# Fitting a minibinder to an archaeal biotin/lipoyl-binding protein

A lysine flanked by two methionines sits in a loop at this binding site, in the motif where biotin carrier proteins typically attach their cofactor. The target is an archaeal biotin/lipoyl-binding protein, and the binder has 91 residues and four helices.

Target sequence: MEFNYEYNNRIYKIKAEKTKDAFIITFDGTTYTVHASEIKPGYLRIQLGDAVIKAVISEGDESKFVFLNGNVFDIKRALPKSRRTEKEDELLSPISGKVVKVEVKEGDKVKKGDVIMVIEAMKMEYLIKAPYNGIIKKIYFNVDEQIDMGVKPVEIEKEE

Starting binder: QILEDAIEFFSKRGFDMSLAPVDERDLRRAIYILDPSGNPAAGLIGLVLILLVIAEFLGAYSDKEFNKRLHKVKKEYMAYRREKERERRRQ

Predicted starting complex, target first:
Amino acid sequence: MEFNYEYNNRIYKIKAEKTKDAFIITFDGTTYTVHASEIKPGYLRIQLGDAVIKAVISEGDESKFVFLNGNVFDIKRALPKSRRTEKEDELLSPISGKVVKVEVKEGDKVKKGDVIMVIEAMKMEYLIKAPYNGIIKKIYFNVDEQIDMGVKPVEIEKEE
Amino acid sequence: QILEDAIEFFSKRGFDMSLAPVDERDLRRAIYILDPSGNPAAGLIGLVLILLVIAEFLGAYSDKEFNKRLHKVKKEYMAYRREKERERRRQ
Repeated sequence: MEFNYEYNNRIYKIKAEKTKDAFIITFDGTTYTVHASEIKPGYLRIQLGDAVIKAVISEGDESKFVFLNGNVFDIKRALPKSRRTEKEDELLSPISGKVVKVEVKEGDKVKKGDVIMVIEAMKMEYLIKAPYNGIIKKIYFNVDEQIDMGVKPVEIEKEE
Repeated sequence: QILEDAIEFFSKRGFDMSLAPVDERDLRRAIYILDPSGNPAAGLIGLVLILLVIAEFLGAYSDKEFNKRLHKVKKEYMAYRREKERERRRQ
């Protein structure tokens, strides 16, 4: 069964099938076996490899919420005919955290995939990369500043 | 730091965070299983989507009153974070 979700203005495709003992999940071309149980209504426990993850799942009017490790993710079910939006390439922070590096200056040319900024959260470093070739027009955050999930860290002018 | 703010904010508003604890080692491992390339953003999103898809199969959703409270608290939290950001820029 195939599911389409929208998060931070991007569409994600995920396939899932339930077997007797597990869920078979395909995401980004790789397949995973996940064991899961519902601890109580809305409280989910999963095992992916030897990692055990617990989360709270709730349902709103247009969105579903995943509460994980103190973060709330707001996910929408994508419409069956949705392909791309004008914001699909928009650069947004994937998580709330602290800016620990800024790798660019205003006026810099960047290529798709170039690291622009590094966010530290949950003792990991999250790389914010250029979504296309362009020129850095404005930088909204400096080292040691906090950035919330879904916030645009820089303005990039796309090259033609 | 932002994680601690969110936990405190939700806890003060009646959400029991002790029922869904996550060992940071397990979280990091799950994220890297889903994206071993060294950028955990895709792995984190993948983990969130896996949780959601499995919840859809199981019908694993909190009740309506819990959903209303969570939605309200999330709106308040986002407003709180925007005000903190405005204060930061004034300094």

All structures here are predicted, and every change in binding is a model's estimate rather than a measurement. Each design is compared with the reference, the best binder so far. Swapped residues belong to the binder, and the residues they touch belong to the target.

## Design 1: Phe57Trp

Problem: Phe57, on helix 3, lies against target Met1, Phe3, Ala16, Lys18 and Phe23. What does a larger ring do here?

Solution: The swap is predicted to be harmless, and the reference stays. Tryptophan keeps those partners and adds Glu17, so the patch seems to accept extra bulk without rewarding it.

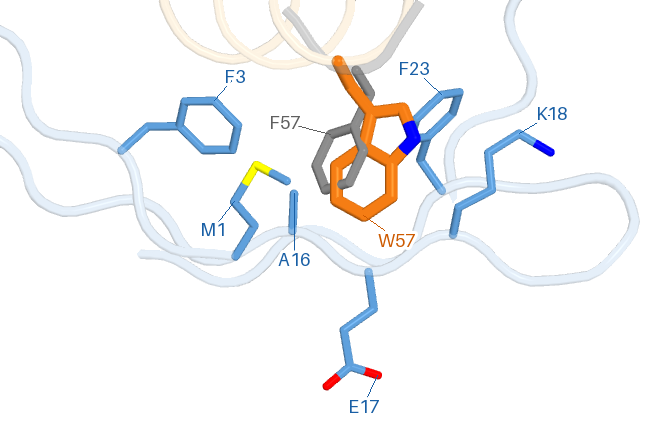
Phe57Trp beside target Met1, Phe3, Lys18 and Phe23, with the old side chain gray, the new one orange and the target blue. Here and below, any dashes link polar atoms that lie close in one sampled model; the discussion ignores those that don't recur across predictions.

## Design 2: Leu34Gln, Pro40Gln, Ala55Glu, Leu70Met

Problem: Leu34 meets target Tyr32 and Leu48, Pro40 rests on Met124, Glu125 and Tyr126, Ala55 touches Ile57, and Leu70 grazes Ser58 and Phe65. How does this mostly more polar set fare?

Solution: It ranks about level and is set aside. Gln34 preserves its contacts, including a backbone hydrogen bond to Tyr32, while Gln40 loses Glu125. Met70 settles onto Ser58 and Phe65, but Glu55 sits near the like-charged Glu38. Gains and costs may cancel.

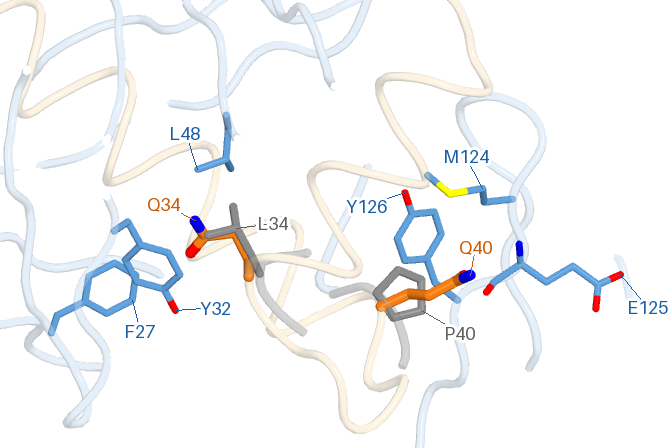
Pro40Gln and Leu34Gln with target Tyr32, Leu48, Met124 and Tyr126.

## Design 3: Leu19Tyr

Problem: Leu19, in the loop after helix 1, leans on target Tyr43. What changes with a tyrosine?

Solution: Predicted affinity holds steady, as does the reference. The ring also reaches Ile39, Leu44, Lys54 and Ala55, with hydrogen bonds to the backbone of Leu44 and Arg45. Binder Ala20 loses its hold on Lys54 and Ala55, so the loop may simply be trading contacts.

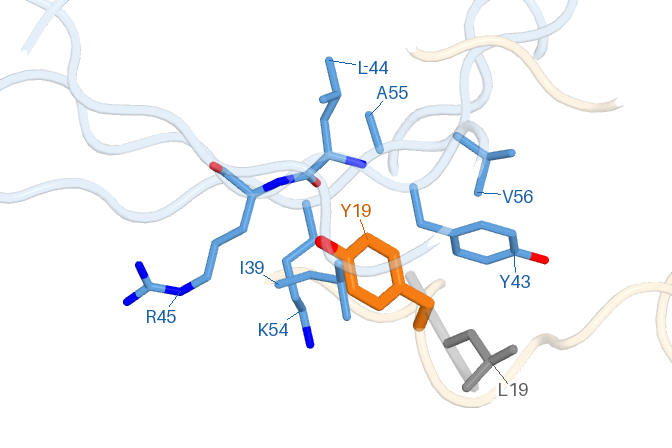
Leu19Tyr among target Ile39, Tyr43, Leu44, Arg45 and Lys54.

## Design 4: Ala20Thr, Ser62His, Phe66Met, Asn67Thr

Problem: Ala20 touches target Lys54 and Ala55, and Ser62 pairs backbones with Ile57. On helix 4, Phe66 covers Val56 and Ser58, while Asn67 hydrogen-bonds to the Glu59 backbone. How much do these matter?

Solution: The design ranks neither better nor worse and is not kept. Both hydrogen bonds vanish and Met66 finds no lasting partner, while Thr20 and His62 pick up Tyr43. These edges appear adaptable.

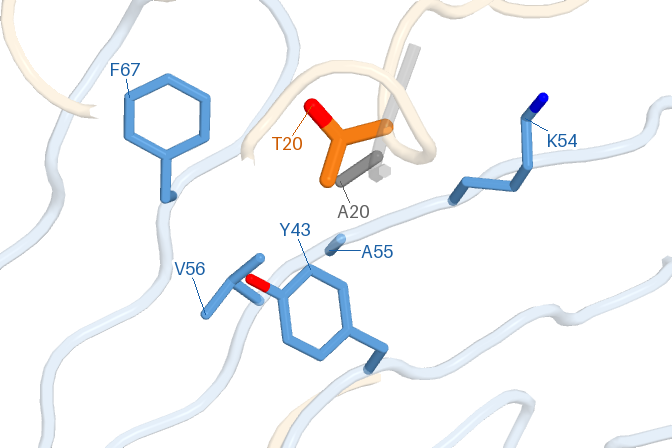
Ala20Thr near target Tyr43, Lys54 and Ala55.

## Design 5: Pro40Val

Problem: Pro40 begins helix 3, against target Met124, Glu125 and Tyr126. How does valine compare?

Solution: This design is expected to be a stronger binder and becomes the reference. Val40 contacts Ile95 and Met124, and binder Arg28 gains a hydrogen bond to the target's Met122 backbone, though binder Glu24 loses its salt bridge to Lys123. A compact hydrophobic group, free of proline's backbone constraint, may seat better here.

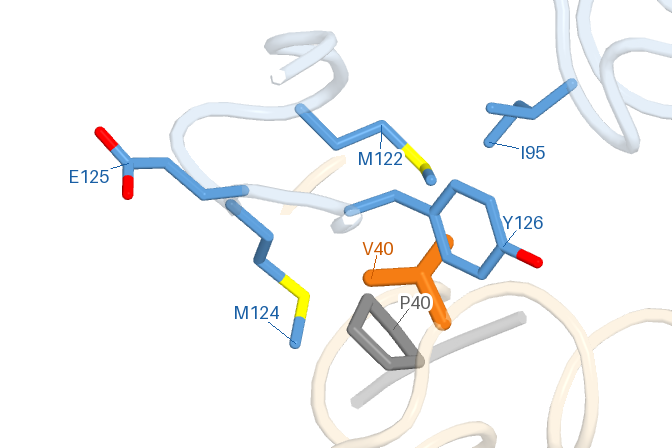
Pro40Val with target Ile95, Met124, Glu125 and Tyr126.

## Design 6: Val48Ala

Problem: Midway along helix 3, Val48 presses on target Val66, Phe73 and Ile75. What happens when it shrinks?

Solution: The swap is expected to enhance affinity and is carried forward. Ala48 keeps Val66 and Phe73 but no longer reaches Ile75. Contacts alone don't explain the gain, although alanine's greater preference for helices could contribute.

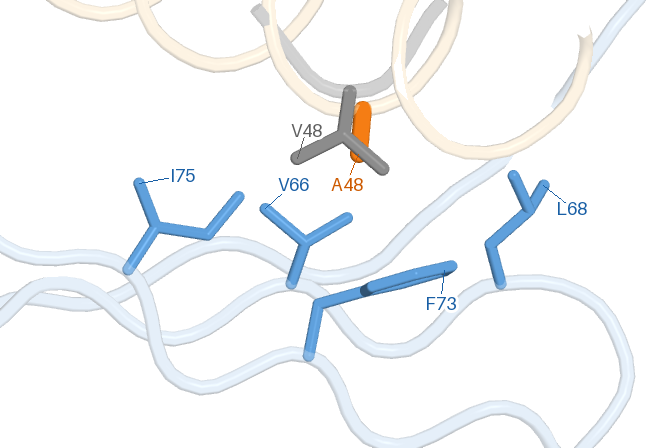
Val48Ala facing target Val66, Phe73 and Ile75.

## Design 7: Pro21Val, Ile50Val, Lys68Arg, Lys74Met

Problem: Pro21 brushes target Lys54, Ile50 touches Ile25, Phe27 and Val34, and Lys68 has no regular partner. Lys74, on helix 4, lies on Phe65 and forms a salt bridge with Asp74. What do these swaps do together?

Solution: The combination is predicted to be helpful, making it the new reference. Met74 gives up the salt bridge and spreads over Val56, Phe65, Phe67 and Val72. Val50 retains only Ile25, while Val21 and Arg68 contribute little contact. Methionine plausibly suits that hydrophobic patch, but no single swap can take the credit.

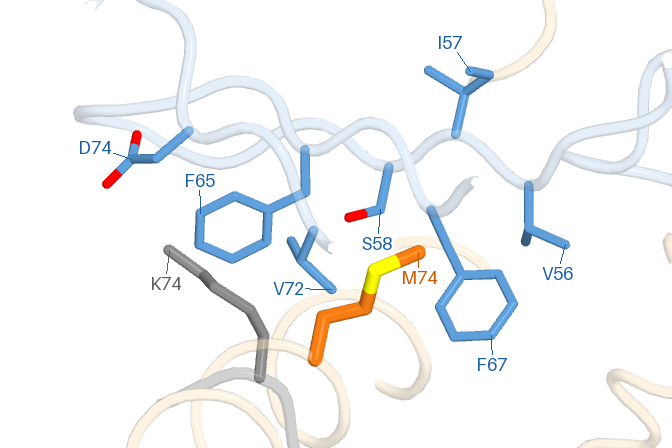
Lys74Met with target Val56, Phe65, Phe67, Val72 and Asp74.

## Design 8: Leu3His, Met17Trp, Tyr61His, Met74Glu

Problem: Leu3 touches target Asn69, and Tyr61 lies along Ile57, Ser58 and Glu59. Met17 and Met74 share Val56 and Phe67, with Met17 also on Tyr43 and Met74 on Phe65 and Val72. What follows from replacing them all?

Solution: A much weaker binder is expected, so the reference stands. His3 hydrogen-bonds to Asn69, but His61 only skims the surface, Trp17 keeps just Phe67, and Glu74 loses Val56 and Phe65. Thinner packing and a charge on a hydrophobic patch are likely causes, though their effects cannot be separated.

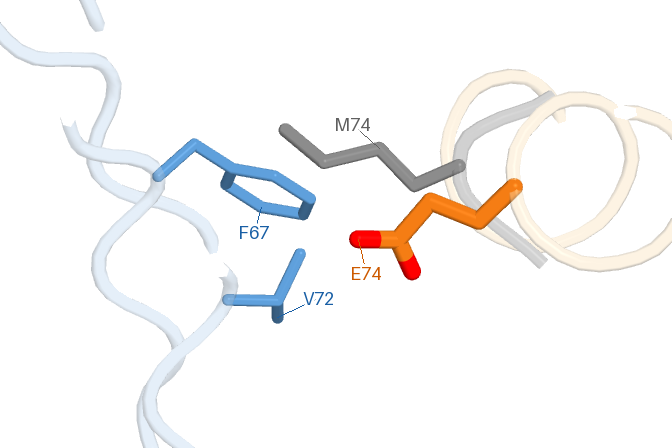
Met74Glu near target Phe67 and Val72, with the old binder laid onto the new pose.

## Design 9: Lys12Glu, Leu19Pro, Ala41Glu, Ala48Val

Problem: Lys12 has no stable target contact, Leu19 touches Tyr43, Ala41 meets Pro94 and Tyr126, and Ala48 faces Val66 and Phe73. What does this set do, with valine back at 48?

Solution: Predicted affinity hardly moves, and the reference is unchanged. Val48 regains Ile75, Glu41 loses Tyr126, Pro19 makes only glancing contacts, and Glu12 stays unengaged. Alanine's advantage at 48 may depend on context, or the other swaps may mask it.

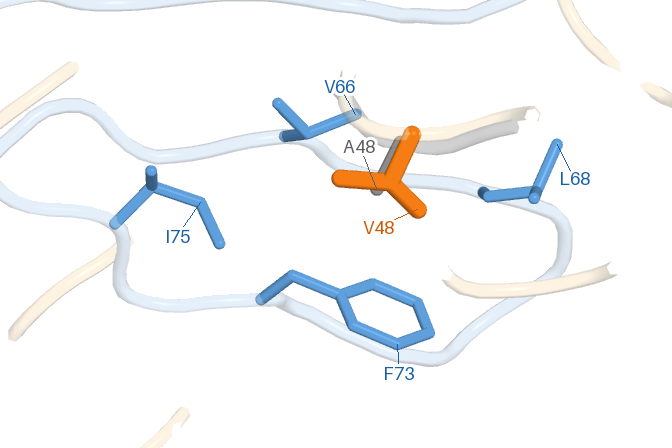
Ala48Val beside target Val66, Leu68, Phe73 and Ile75.

## Design 10: Leu27Ile

Problem: Leu27, on helix 2, nestles against target Leu68, Met122 and Met124. Does moving its branch point matter?

Solution: The swap is predicted to be harmless but is not adopted. Ile27 holds Met122 and exchanges the others for Asn69, suggesting some latitude in shape.

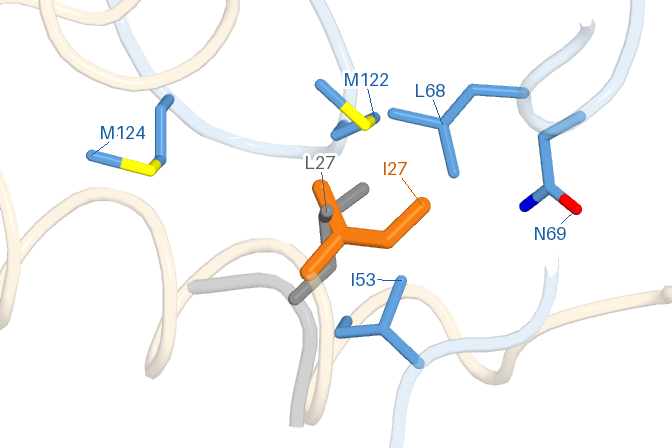
Leu27Ile with target Leu68, Asn69, Met122 and Met124.

## Design 11: Met74Phe

Problem: Met74 covers target Val56, Phe65, Phe67 and Val72. How does an aromatic ring do there?

Solution: It is expected to reduce affinity, so methionine stays. Phe74 keeps those partners and adds Ser58, yet binder Met17 loses Tyr43, and binder Leu51 loses Ile53 and Val66. The rigid ring may disturb packing elsewhere that flexible methionine accommodates.

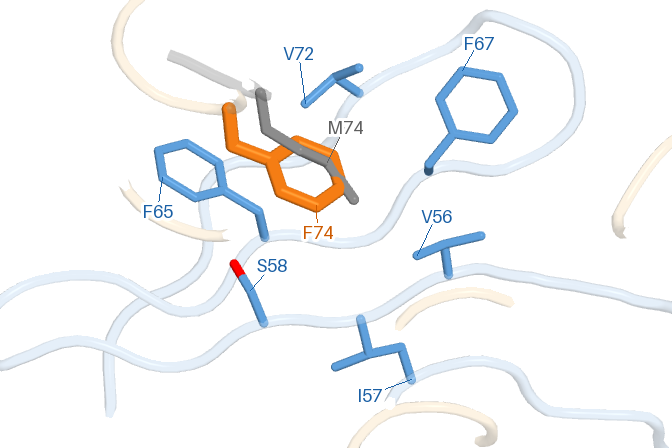
Met74Phe against target Val56, Ser58, Phe65, Phe67 and Val72.

## Design 12: Ala60Met

Problem: Ala60, in the loop after helix 3, makes a backbone hydrogen bond with target Gly42. What does a longer side chain do?

Solution: No real change in affinity is expected, and alanine remains. Met60 loses that bond but touches Glu38, Gly42, Tyr43 and Leu44, apparently an even trade.

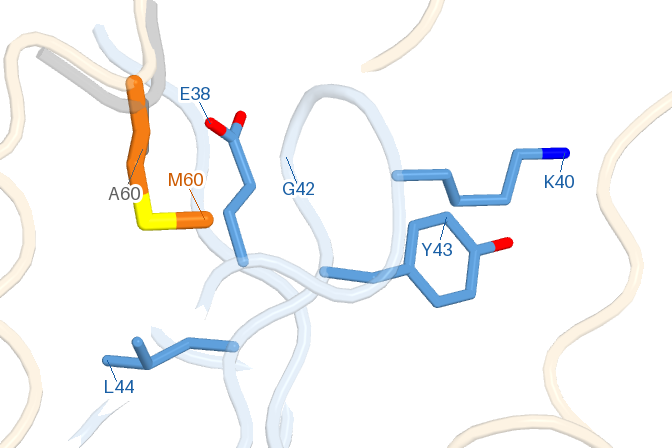
Ala60Met near target Glu38, Gly42, Tyr43 and Leu44.

## Design 13: Ile33Arg, Val40Ile, Leu44Ile, Ile45Val

Problem: Ile33 touches target Tyr32 and Leu48. On helix 3, Val40 meets Met124, Leu44 sits among Phe73, Ile95 and Met122, and Ile45 lies on Tyr7 and Tyr12. How do one new charge and three conservative swaps fare?

Solution: The design ranks worse and is dropped. Arg33 loses Tyr32, while Ile40 and Ile44 turn to Tyr126, leaving Met124 and Ile95 respectively. Val45 keeps its partners. Exact shape may matter here, though the arginine could also be responsible.

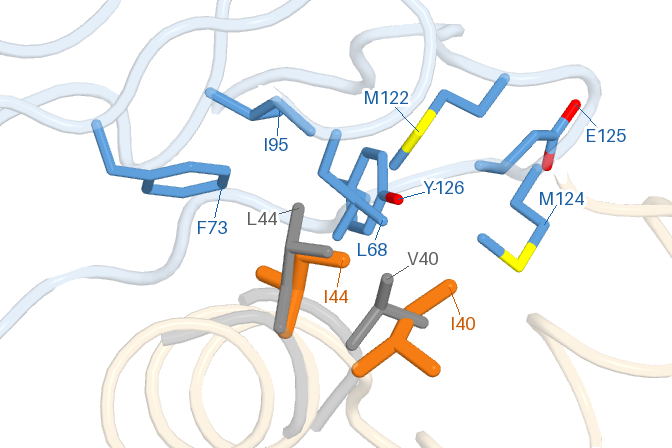
Leu44Ile and Val40Ile with target Phe73, Ile95, Met122, Met124 and Tyr126.

## Design 14: Leu34Met, Ala41Tyr, Leu49Tyr, Asp63Trp

Problem: Leu34 touches target Phe27, Tyr32 and Leu48, and Ala41 meets Pro94 and Tyr126. Leu49 lies among Tyr5, Tyr12, Ile14 and Ile75, and Asp63 rests on Pro41. What do methionine and three aromatics bring?

Solution: Together they are predicted to be harmful, leaving the reference in place. Met34 loses Phe27 and its backbone bond to Tyr32, while Tyr49 gains Phe27. Tyr41 trades Tyr126 for Tyr7 and a hydrogen bond to Asn8, and Trp63 stays on Pro41. Crowding along helix 3 is one possible explanation.

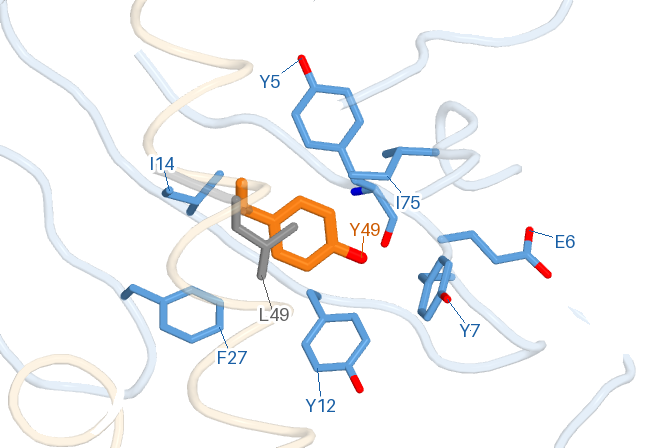
Leu49Tyr among target Tyr5, Tyr12, Ile14, Phe27 and Ile75.

## Design 15: Leu19Glu

Problem: Leu19 still leans on target Tyr43. What does a negative charge do here?

Solution: The design ranks about the same, so leucine stays. Glu19 keeps Tyr43 and forms a salt bridge with Lys40. Like tyrosine and proline before it, glutamate suggests that this position is permissive.

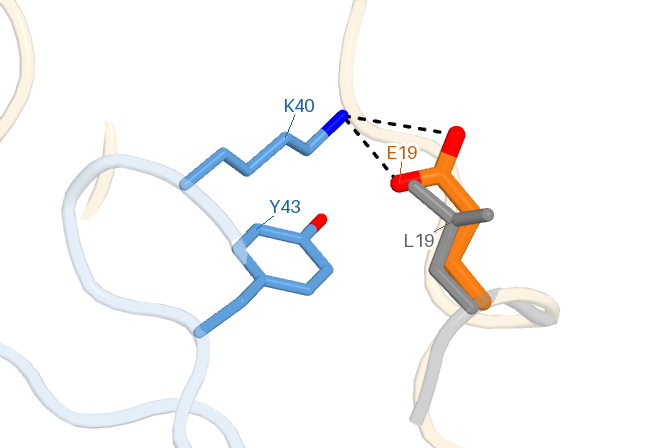
Leu19Glu with target Lys40 and Tyr43.

## What the target wants

Design 7 is the best overall, carrying Pro21Val, Pro40Val, Val48Ala, Ile50Val, Lys68Arg and Lys74Met. It ranks far better than the start, with a confidently predicted interface.

Final binder: QILEDAIEFFSKRGFDMSLAVVDERDLRRAIYILDPSGNVAAGLIGLALVLLVIAEFLGAYSDKEFNRRLHKVMKEYMAYRREKERERRRQ

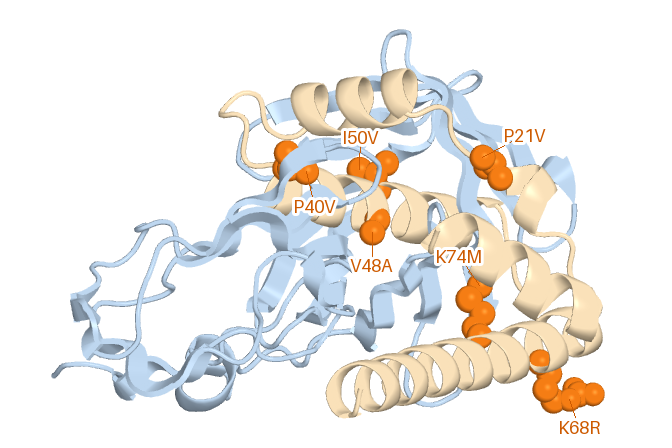
The final complex, with the target pale blue, the binder pale orange and side chains that differ from the start as orange spheres.

The predictions favor a hydrophobic helix 3 laid along the target's strands. Binder Leu44, Leu49 and Phe57 help carry this interface, as do the untested Leu47, Leu51, Leu52, Val53 and Ile54. Compact valine is preferred at 40, beside target Met124, and alanine at 48, with some dependence on context possible.

On the flanks, the models favor aliphatic side chains at binder 27, by target Met122, and flexible methionines at 17 and 74, over target Val56 and Phe67. Binder position 19 accepts varied chemistry, but extra contacts there or at 57 and 60 bring no predicted gain.

The predictions argue against phenylalanine at 74. More tentatively, since these swaps come in groups, they discourage glutamate at 74, arginine at 33, isoleucine at 40 and 44, and bulky aromatics at 17, 41 and 49.